# A nanobody against a stress-response A/B barrel protein

The starting design is a nanobody that rests all three CDR loops on a largely helical patch of its target, a stress-response A/B barrel domain-containing protein from Actinomycetota. The structures and binding effects described here are model predictions, not experimental findings.

Target: MNTPGSIVHVVMTQWRADAPSEAFAEIKAIIGRFQAEIPGIVSVVEGASVSTEGLESGFEWALVVTFESKAARDGYLDHPTHLPVAALIGKWAERVVVFDLSA

Starting nanobody: EVQLVESGGGLVQPGGSLRLSCAASGRTLSYLANAWYRQAPGKGRELVAGINIEDETYYADSVKGRFTISRDNAKNTLYLQMNSLRPEDTAVYYCAAGHPYIFDLRGARASDFQYWGQGTLVTVSS

Backbone model:
């Protein structure tokens, strides 16, 4: 259960056809360091879609980060551990959507 | 909140030079995609130059070789050095910043940028 004032930050991507498996491995490894290195993260989940409904609209992968507060989410956006993941997503995603909600 | 404030515009003769500055507060520019756009009278905004979070730069063909984008991370300031100015460079110049997912600047649209300055007028006239 999230605490009052929590922010759930959702990122979904459709990858470029030429995105290399090494990029995905690197993204996963860096995200694995998020909670230890970035203050105010409650939880981090990432992975490919396992939906059986066929309604992904071409999106293949999601990252969900729950922050304890808006301030923690804002700090994450400028945090050095986050920057390499943002660069890899920017380089290899064909489409990216980002959706933040209060929990 | 994020603010971008341009300065350095003015009147210059053809062949002259200007340096535009864009001071940012609220966010660190090196963690964002940064760009200069310009808008001539009666035209839409066009991308002039961009720099992504890995310092890779892009220039519109019309300015390549004459303009240089750079940033000073210590001052959180984006620059556009404009040399060999032509009358067709006359426009309002805008500083823009957007999410680092704007990585390939060649395909970037103005709507992809979340933060914009007020603009600074550059007039190139004999």
């Amino acid at each position: 259960m999230n605490t009052p004032g929590s922010i759930v930050h959702v990122v979904m991507t459709q990858w470029r056809a030429d995105a290399p498996s090494e990029a995905f491995a690197e993204i996963k490894a860096i995200i694995g360091r998020f909670q230890a290195e970035i203050p105010g993260i409650v939880s981090v989940v990432e992975g490919a879609s396992v939906s059986t409904e066929g309604l992904e609209s071409g999106f293949e992968w999601a990252l969900v980060v729950t922050f304890e507060s808006k301030a923690a989410r804002d700090g994450y956006l400028d945090h050095p551990t986050h920057l390499p993941v943002a660069a890899l997503i920017g380089k290899w995603a064909e489409r990216v959507v980002v959706f933040d909600l209060s929990a | 909140e994020v603010q971008l404030v341009e300065s350095g515009g003015g009147l210059v003769q053809p062949g002259g030079s200007l340096r535009l500055s864009c001071a940012a507060s609220g966010r660190t520019l090196s963690y964002l995609a940064n760009a200069w756009y310009r808008q001539a009278p009666g035209k839409g905004r066009e991308l002039v130059a961009g720099i992504n979070i890995e310092d890779e730069t892009y220039y519109a063909d019309s300015v390549k070789g004459r303009f240089t984008i750079s940033r000073d991370n210590a001052k959180n300031t984006l620059y556009l050095q404009m040399n060999s100015l032509r009358p067709e460079d006359t426009a309002v110049y805008y500083c823009a910043a957007g999410h680092p997912y704007i990585f390939d600047l060649r395909g970037a649209r103005a709507s992809d940028f979340q933060y914009w300055g007020q603009g600074t007028l550059v007039t190139v006239s004999s």

Numbering is sequential along each chain, with no antibody scheme applied. In CDR1, R27 forms a salt bridge with target D78, while Y31 lies against target D78 and L83. In CDR2, I53 meets target A86 and A87, and E54 also touches A87. In CDR3, P100 sits on target A86, Y101 reaches a hydrophobic patch of target V11, A86, I89, V96 and V98, and F103 covers target A87, G90 and K91.

Each step applies its swaps to the best nanobody so far, called the incumbent. Swapped residues always belong to the nanobody.

## The loops along the helical face

Step 1. What do Y31->H and F103->Y do to binding?

Prediction: The pair is expected to enhance affinity and is carried forward. H31 keeps the contact with target L83 and hydrogen-bonds to D78, a natural partner for an imidazole NH. Y103 stays on target G90 and K91 but leaves A87, and nanobody I53 loses target A86. The hydrogen bond may explain the gain, though neither swap is tested alone.

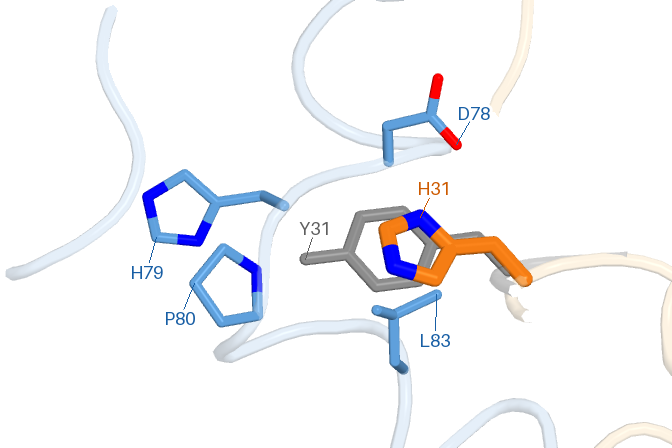
Y31->H near target D78 and L83, with the old side chain gray, the new one orange and target residues blue. Here and below, any dashes link polar atoms that lie close in one sampled model; the discussion ignores those that don't recur across predictions.

Step 2. How does the new incumbent respond to R27->K and E54->D?

Prediction: The modelled interaction gets stronger, and both swaps are kept. Each preserves its charge, yet K27 gives up the salt bridge and only grazes target D78, while the shorter D54 all but leaves target A87. These contacts do not explain the gain.

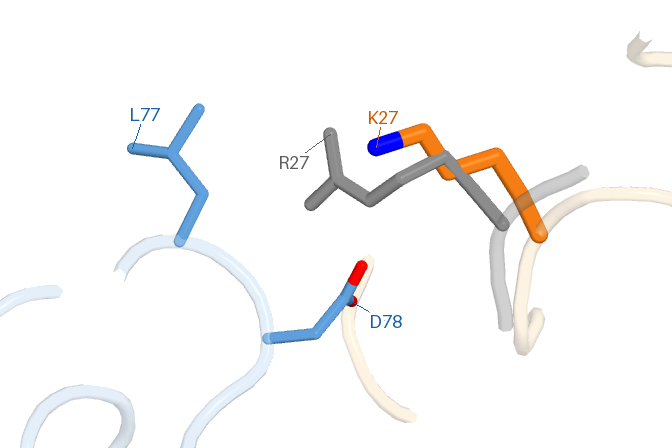
R27->K beside target L77 and D78.

## CDR2 and the CDR3 aromatics

Step 3. What follows from I53->Y with Y103->F?

Prediction: Predicted affinity decreases sharply, so the step 2 design remains the incumbent. There, I53 lies against target L83 and A87, and Y103 against G90 and K91. The variant cannot be placed reliably. Since the starting design accommodates F103, the bulky ring at 53 is the likelier cause.

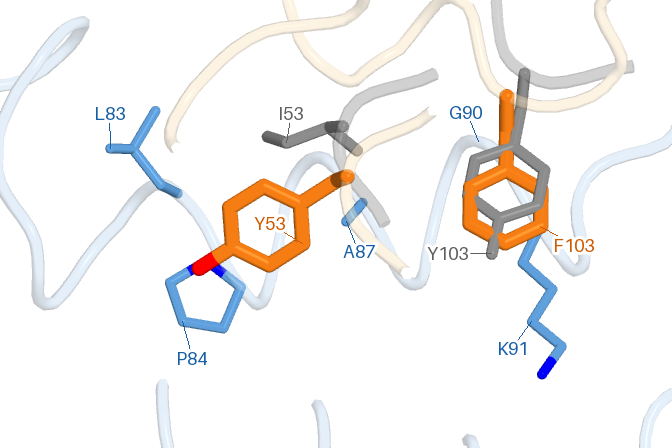
I53->Y and Y103->F with target L83, A87, G90 and K91.

Step 4. What if I53->P accompanies Y103->F?

Prediction: This pair is strongly disfavored by the calculation, and its binding geometry is uncertain. Proline restricts the backbone and has less reach than isoleucine, so it may disturb CDR2 where it meets target L83 and A87. The missing hydroxyl at 103 could also contribute.

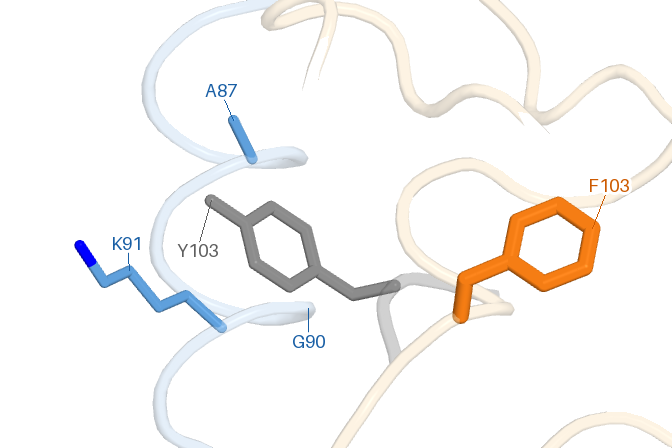
Y103->F overlaid on the earlier pose, near target A87, G90 and K91.

Step 5. How do D54->E, P100->E and Y101->I fare?

Prediction: They are predicted to impair binding severely, and no dependable pose emerges. In the incumbent, D54 hardly meets the target, but P100 rests on target A86, and Y101 spans A86, I89, V96 and V98. Adding charge and removing a ring both seem ill-suited to this nonpolar surface.

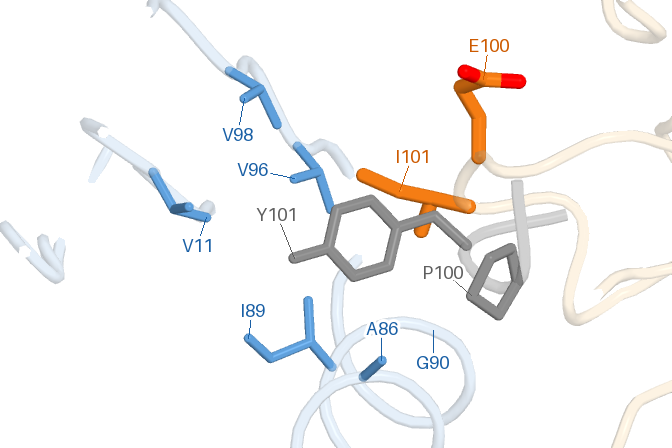
P100->E and Y101->I overlaid on the earlier pose, near target A86, I89, V96 and V98.

Step 6. What is the effect of K27->H with Y101->L?

Prediction: The modelled interaction gets much weaker. H27 sits more fully against target D78 than lysine does. L101 holds target A86 and I89 but loses the strand residues V96 and V98, which suggests that position 101 needs reach as well as hydrophobicity.

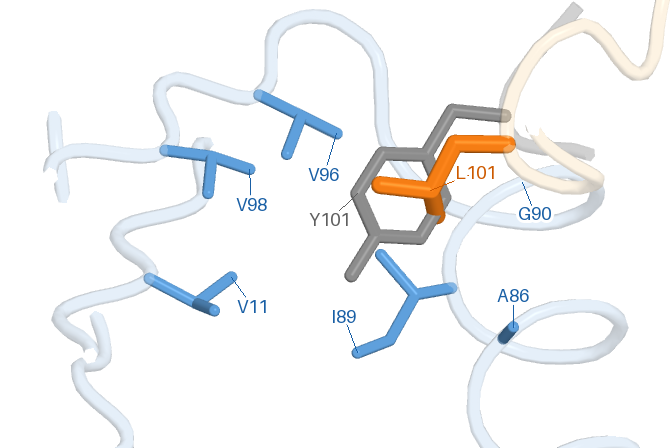
Y101->L among target A86, I89, V96 and V98.

Step 7. What happens with I53->L and Y103->R?

Prediction: A large loss of affinity is expected, and the variant's placement is unclear. Leucine is a mild change beside target L83 and A87. Arginine replaces the ring on target G90 and K91 with a flexible cation, which that lysine may repel.

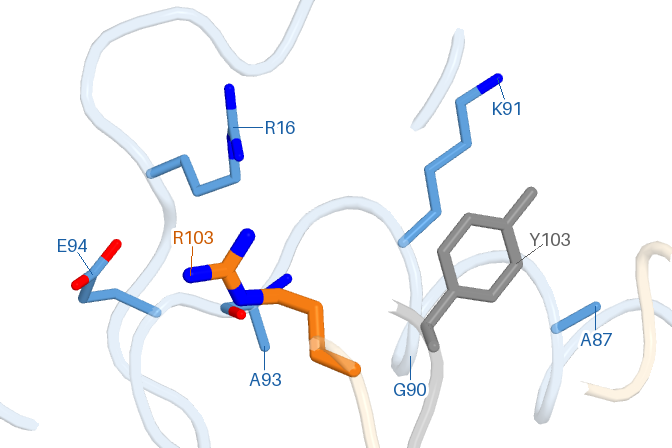
Y103->R near target A87, G90 and K91.

Step 8. And if I53->L is paired with Y101->V?

Prediction: Predicted affinity falls steeply. L53 retains target L83 and A87, whereas V101 touches target I89 and G90 and gives up A86, V96 and V98. As in step 6, the contacts point to a side chain at 101 too short to reach the strand.

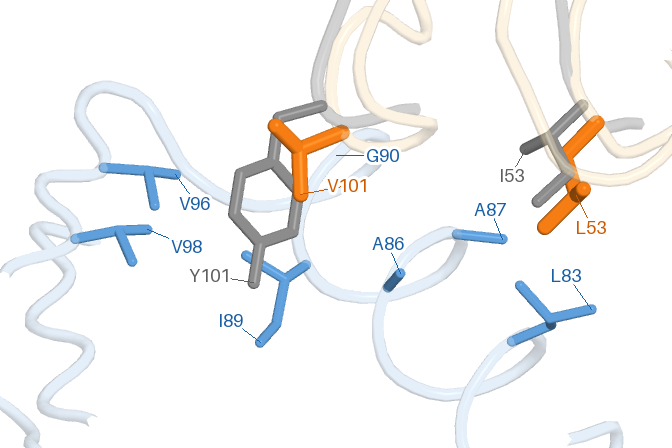
I53->L and Y101->V with target L83, A87, I89, G90 and V96.

## Position 31 and the CDR3 contacts

Step 9. Where do H31->Y and Y103->G lead?

Prediction: The calculation heavily disfavors them and offers no trustworthy pose. The histidine that hydrogen-bonds to target D78 is gone, and glycine has no side chain to cover target G90 and K91. Either loss could matter.

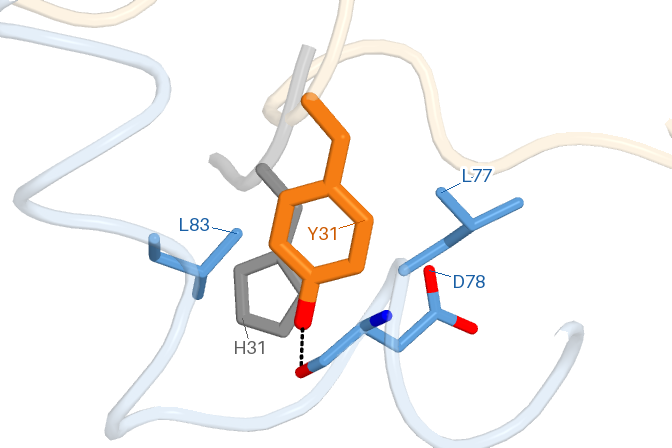
H31->Y beside target L77, D78 and L83.

Step 10. What about H31->L with Y103->W?

Prediction: Binding is predicted to be far weaker, with the new contacts unresolved. Leucine's side chain cannot hydrogen-bond to target D78, and tryptophan may be too broad for tyrosine's place on target G90 and K91.

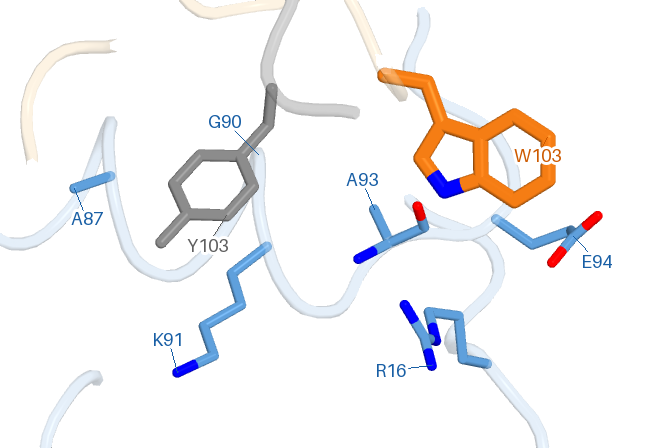
Y103->W overlaid on the earlier pose, near target A87, G90 and K91.

Step 11. How does binding respond to Y101->N and Y103->G?

Prediction: These swaps are expected to reduce affinity greatly. No reliable complex results, plausibly because both rings are removed, leaving a small polar amide for the target's hydrophobic patch and no side chain for its G90 and K91.

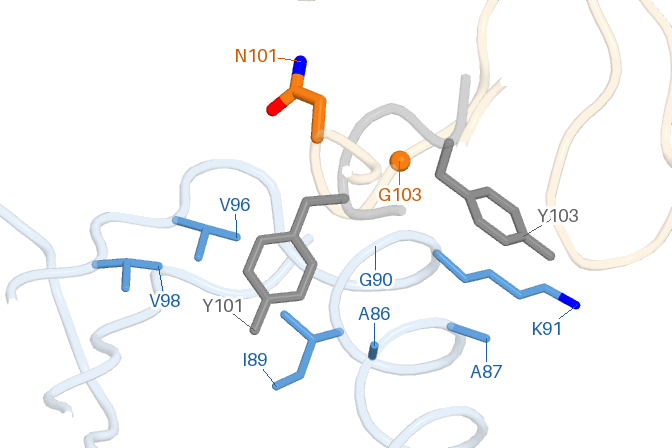
Y101->N and Y103->G overlaid on the earlier pose, near target I89, G90, K91 and V96.

Step 12. What comes of H31->S, D54->L and Y103->W?

Prediction: The modelled interaction weakens markedly, and the pose is in doubt. Serine offers target D78 and L83 less surface than histidine, leucine removes a charge at the rim, and tryptophan again enlarges 103. Their effects cannot be separated.

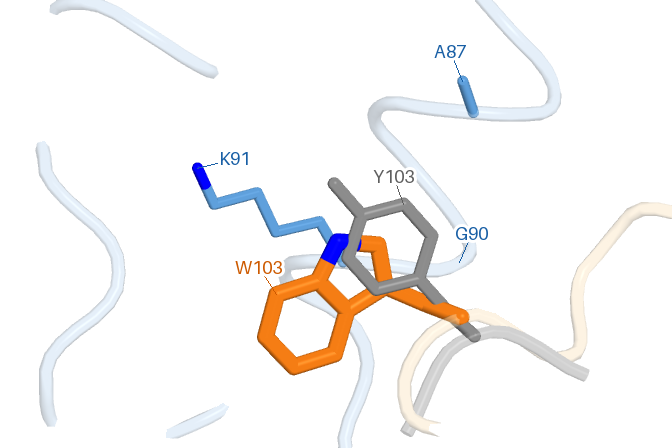
Y103->W with target A87, G90 and K91.

Step 13. What do K27->H and H31->F do together?

Prediction: Computed affinity drops a long way, and no clear pose is found. Phenylalanine cannot supply histidine's hydrogen bond to target D78, and a mostly neutral H27 removes positive charge near that carboxylate. CDR1 appears to matter even with CDR3 intact.

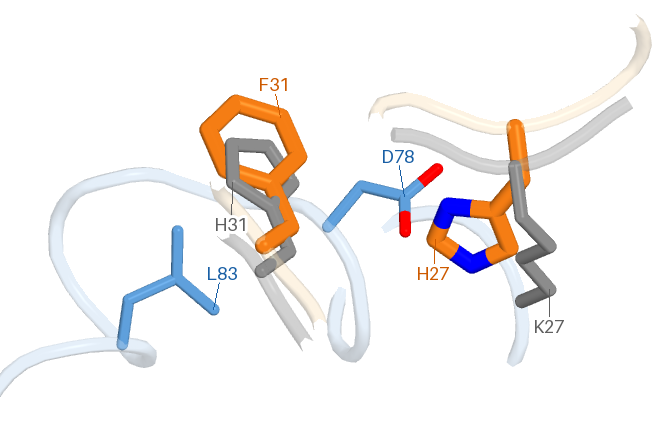
K27->H and H31->F beside target D78 and L83.

Step 14. How does Y101->G with Y103->F compare with the incumbent?

Prediction: It is predicted to bind far less well and has no settled placement. Phenylalanine preserves a ring for target G90 and K91, so the likelier cost is the entire side chain that reaches from target A86 to V98.

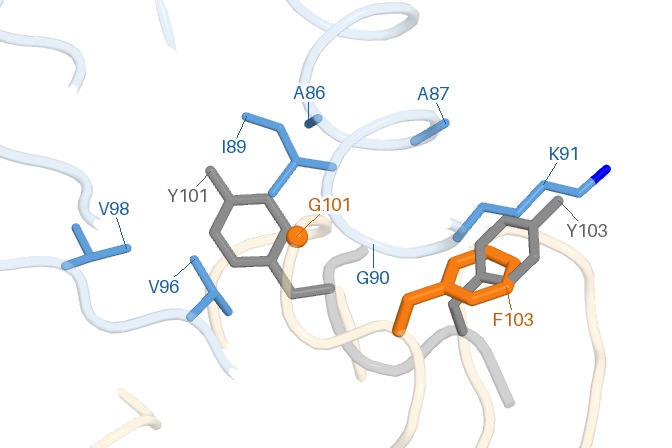
Y101->G and Y103->F with target A86, I89, K91 and V98.

Step 15. What results from H31->G, P100->A and Y101->P?

Prediction: The trio is strongly disfavored by the calculation, leaving its contacts uncertain. It removes the side chains that meet target D78, L83 and the hydrophobic patch. Shifting proline along by one position may also reshape CDR3.

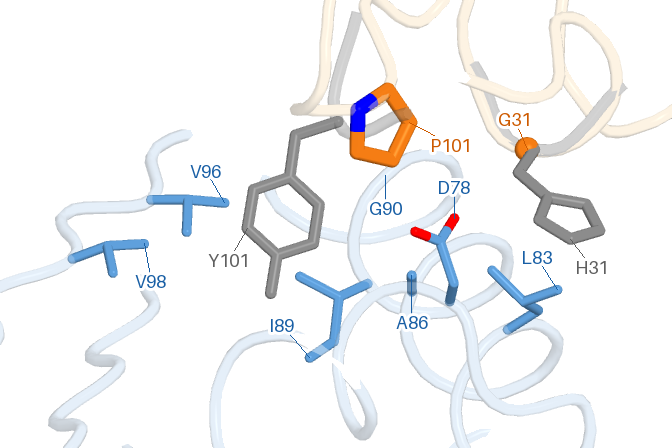
H31->G and Y101->P overlaid on the earlier pose, near target D78, L83, I89 and V96.

Step 16. How do P100->M, Y101->A and Y103->H affect the interaction?

Prediction: It becomes much weaker in the model, with no convincing pose. Methionine may loosen the loop over target A86, alanine is probably too short for target V96, and histidine offers target G90 and K91 a smaller ring.

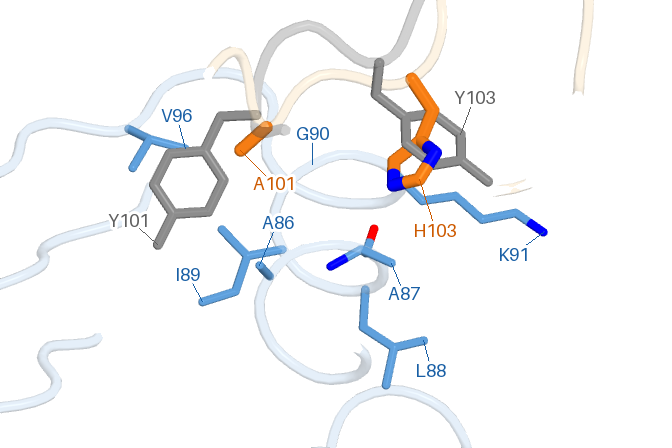
Y101->A and Y103->H overlaid on the earlier pose, near target A86, G90, K91 and V96.

Step 17. What changes with Y101->E and Y103->K?

Prediction: Expected affinity decreases drastically, and the step 2 design is still the incumbent. The variant's geometry is unreliable, but in the incumbent's pose glutamate would face nonpolar target I89 and V96, and lysine would approach target K91. Both placements look costly.

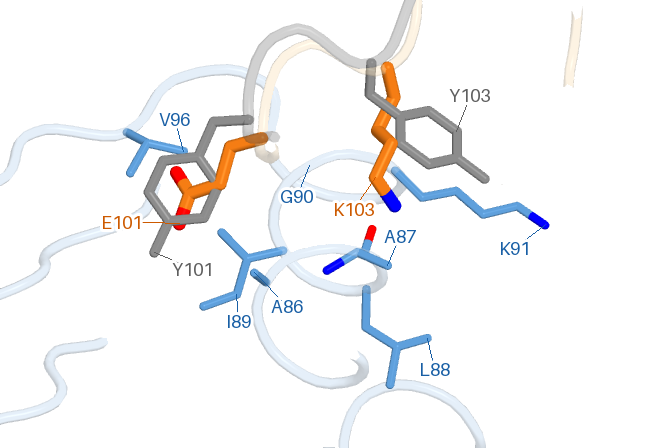
Y101->E and Y103->K overlaid on the earlier pose, near target I89, K91 and V96.

## CDR1 around target D78

Step 18. What happens with K27->R, T28->K and H31->A?

Prediction: The swaps are predicted to improve binding, and all three are carried forward. R27 regains the salt bridge with target D78. Where T28 has no consistent target contact, K28 lies against D78 and makes a backbone hydrogen bond to it. A31 loses histidine's hydrogen bond but still touches target D78 and L83, and nanobody Y101 loses target V98. The new grip on D78 plausibly outweighs these losses, though no single swap can take the credit.

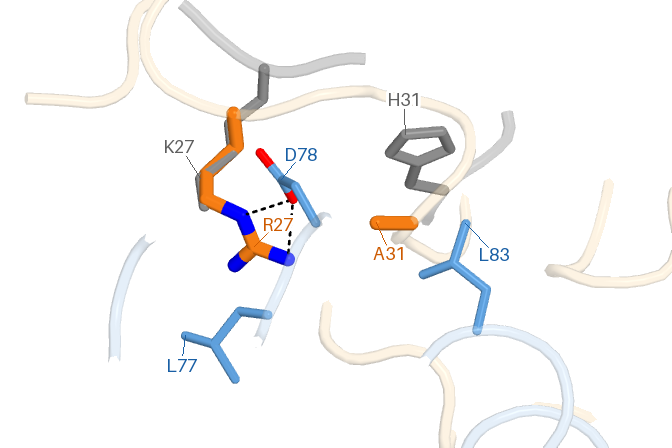
K27->R and H31->A beside target L77, D78 and L83.

## What this target wants from a binder

The step 18 design is the best overall, with predicted binding far stronger than the start's. It differs from the start by T28->K, Y31->A, E54->D and F103->Y, and its interface is modelled with confidence.

Final nanobody: EVQLVESGGGLVQPGGSLRLSCAASGRKLSALANAWYRQAPGKGRELVAGINIDDETYYADSVKGRFTISRDNAKNTLYLQMNSLRPEDTAVYYCAAGHPYIYDLRGARASDFQYWGQGTLVTVSS

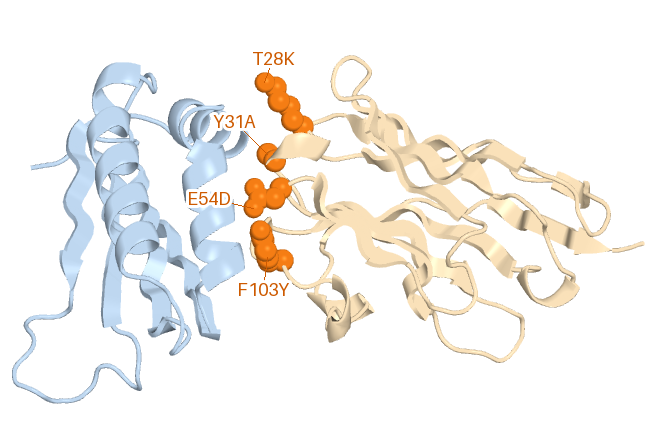
The final complex, with the target pale blue, the nanobody pale orange and side chains that differ from the start as orange spheres.

Every step combines swaps, so preferences at single positions are inferences. In CDR3, the predictions favor P100 on target A86, a tyrosine at 101 spanning target A86, I89 and V96, and another at 103 over target G90 and K91. Phenylalanine also fits at 103 in the starting design. In CDR2, they favor keeping the aliphatic I53 against target L83 and A87, while position 54 stays peripheral.

In CDR1, the predictions favor polar partners for target D78. H31 can serve, but the best combination is R27 and K28 with a small A31 against target D78 and L83.

They argue against shortening or charging 101, replacing P100, putting glycine, tryptophan or a cation at 103, placing tyrosine or proline at 53, and removing the hydrogen bond to target D78 without supplying another.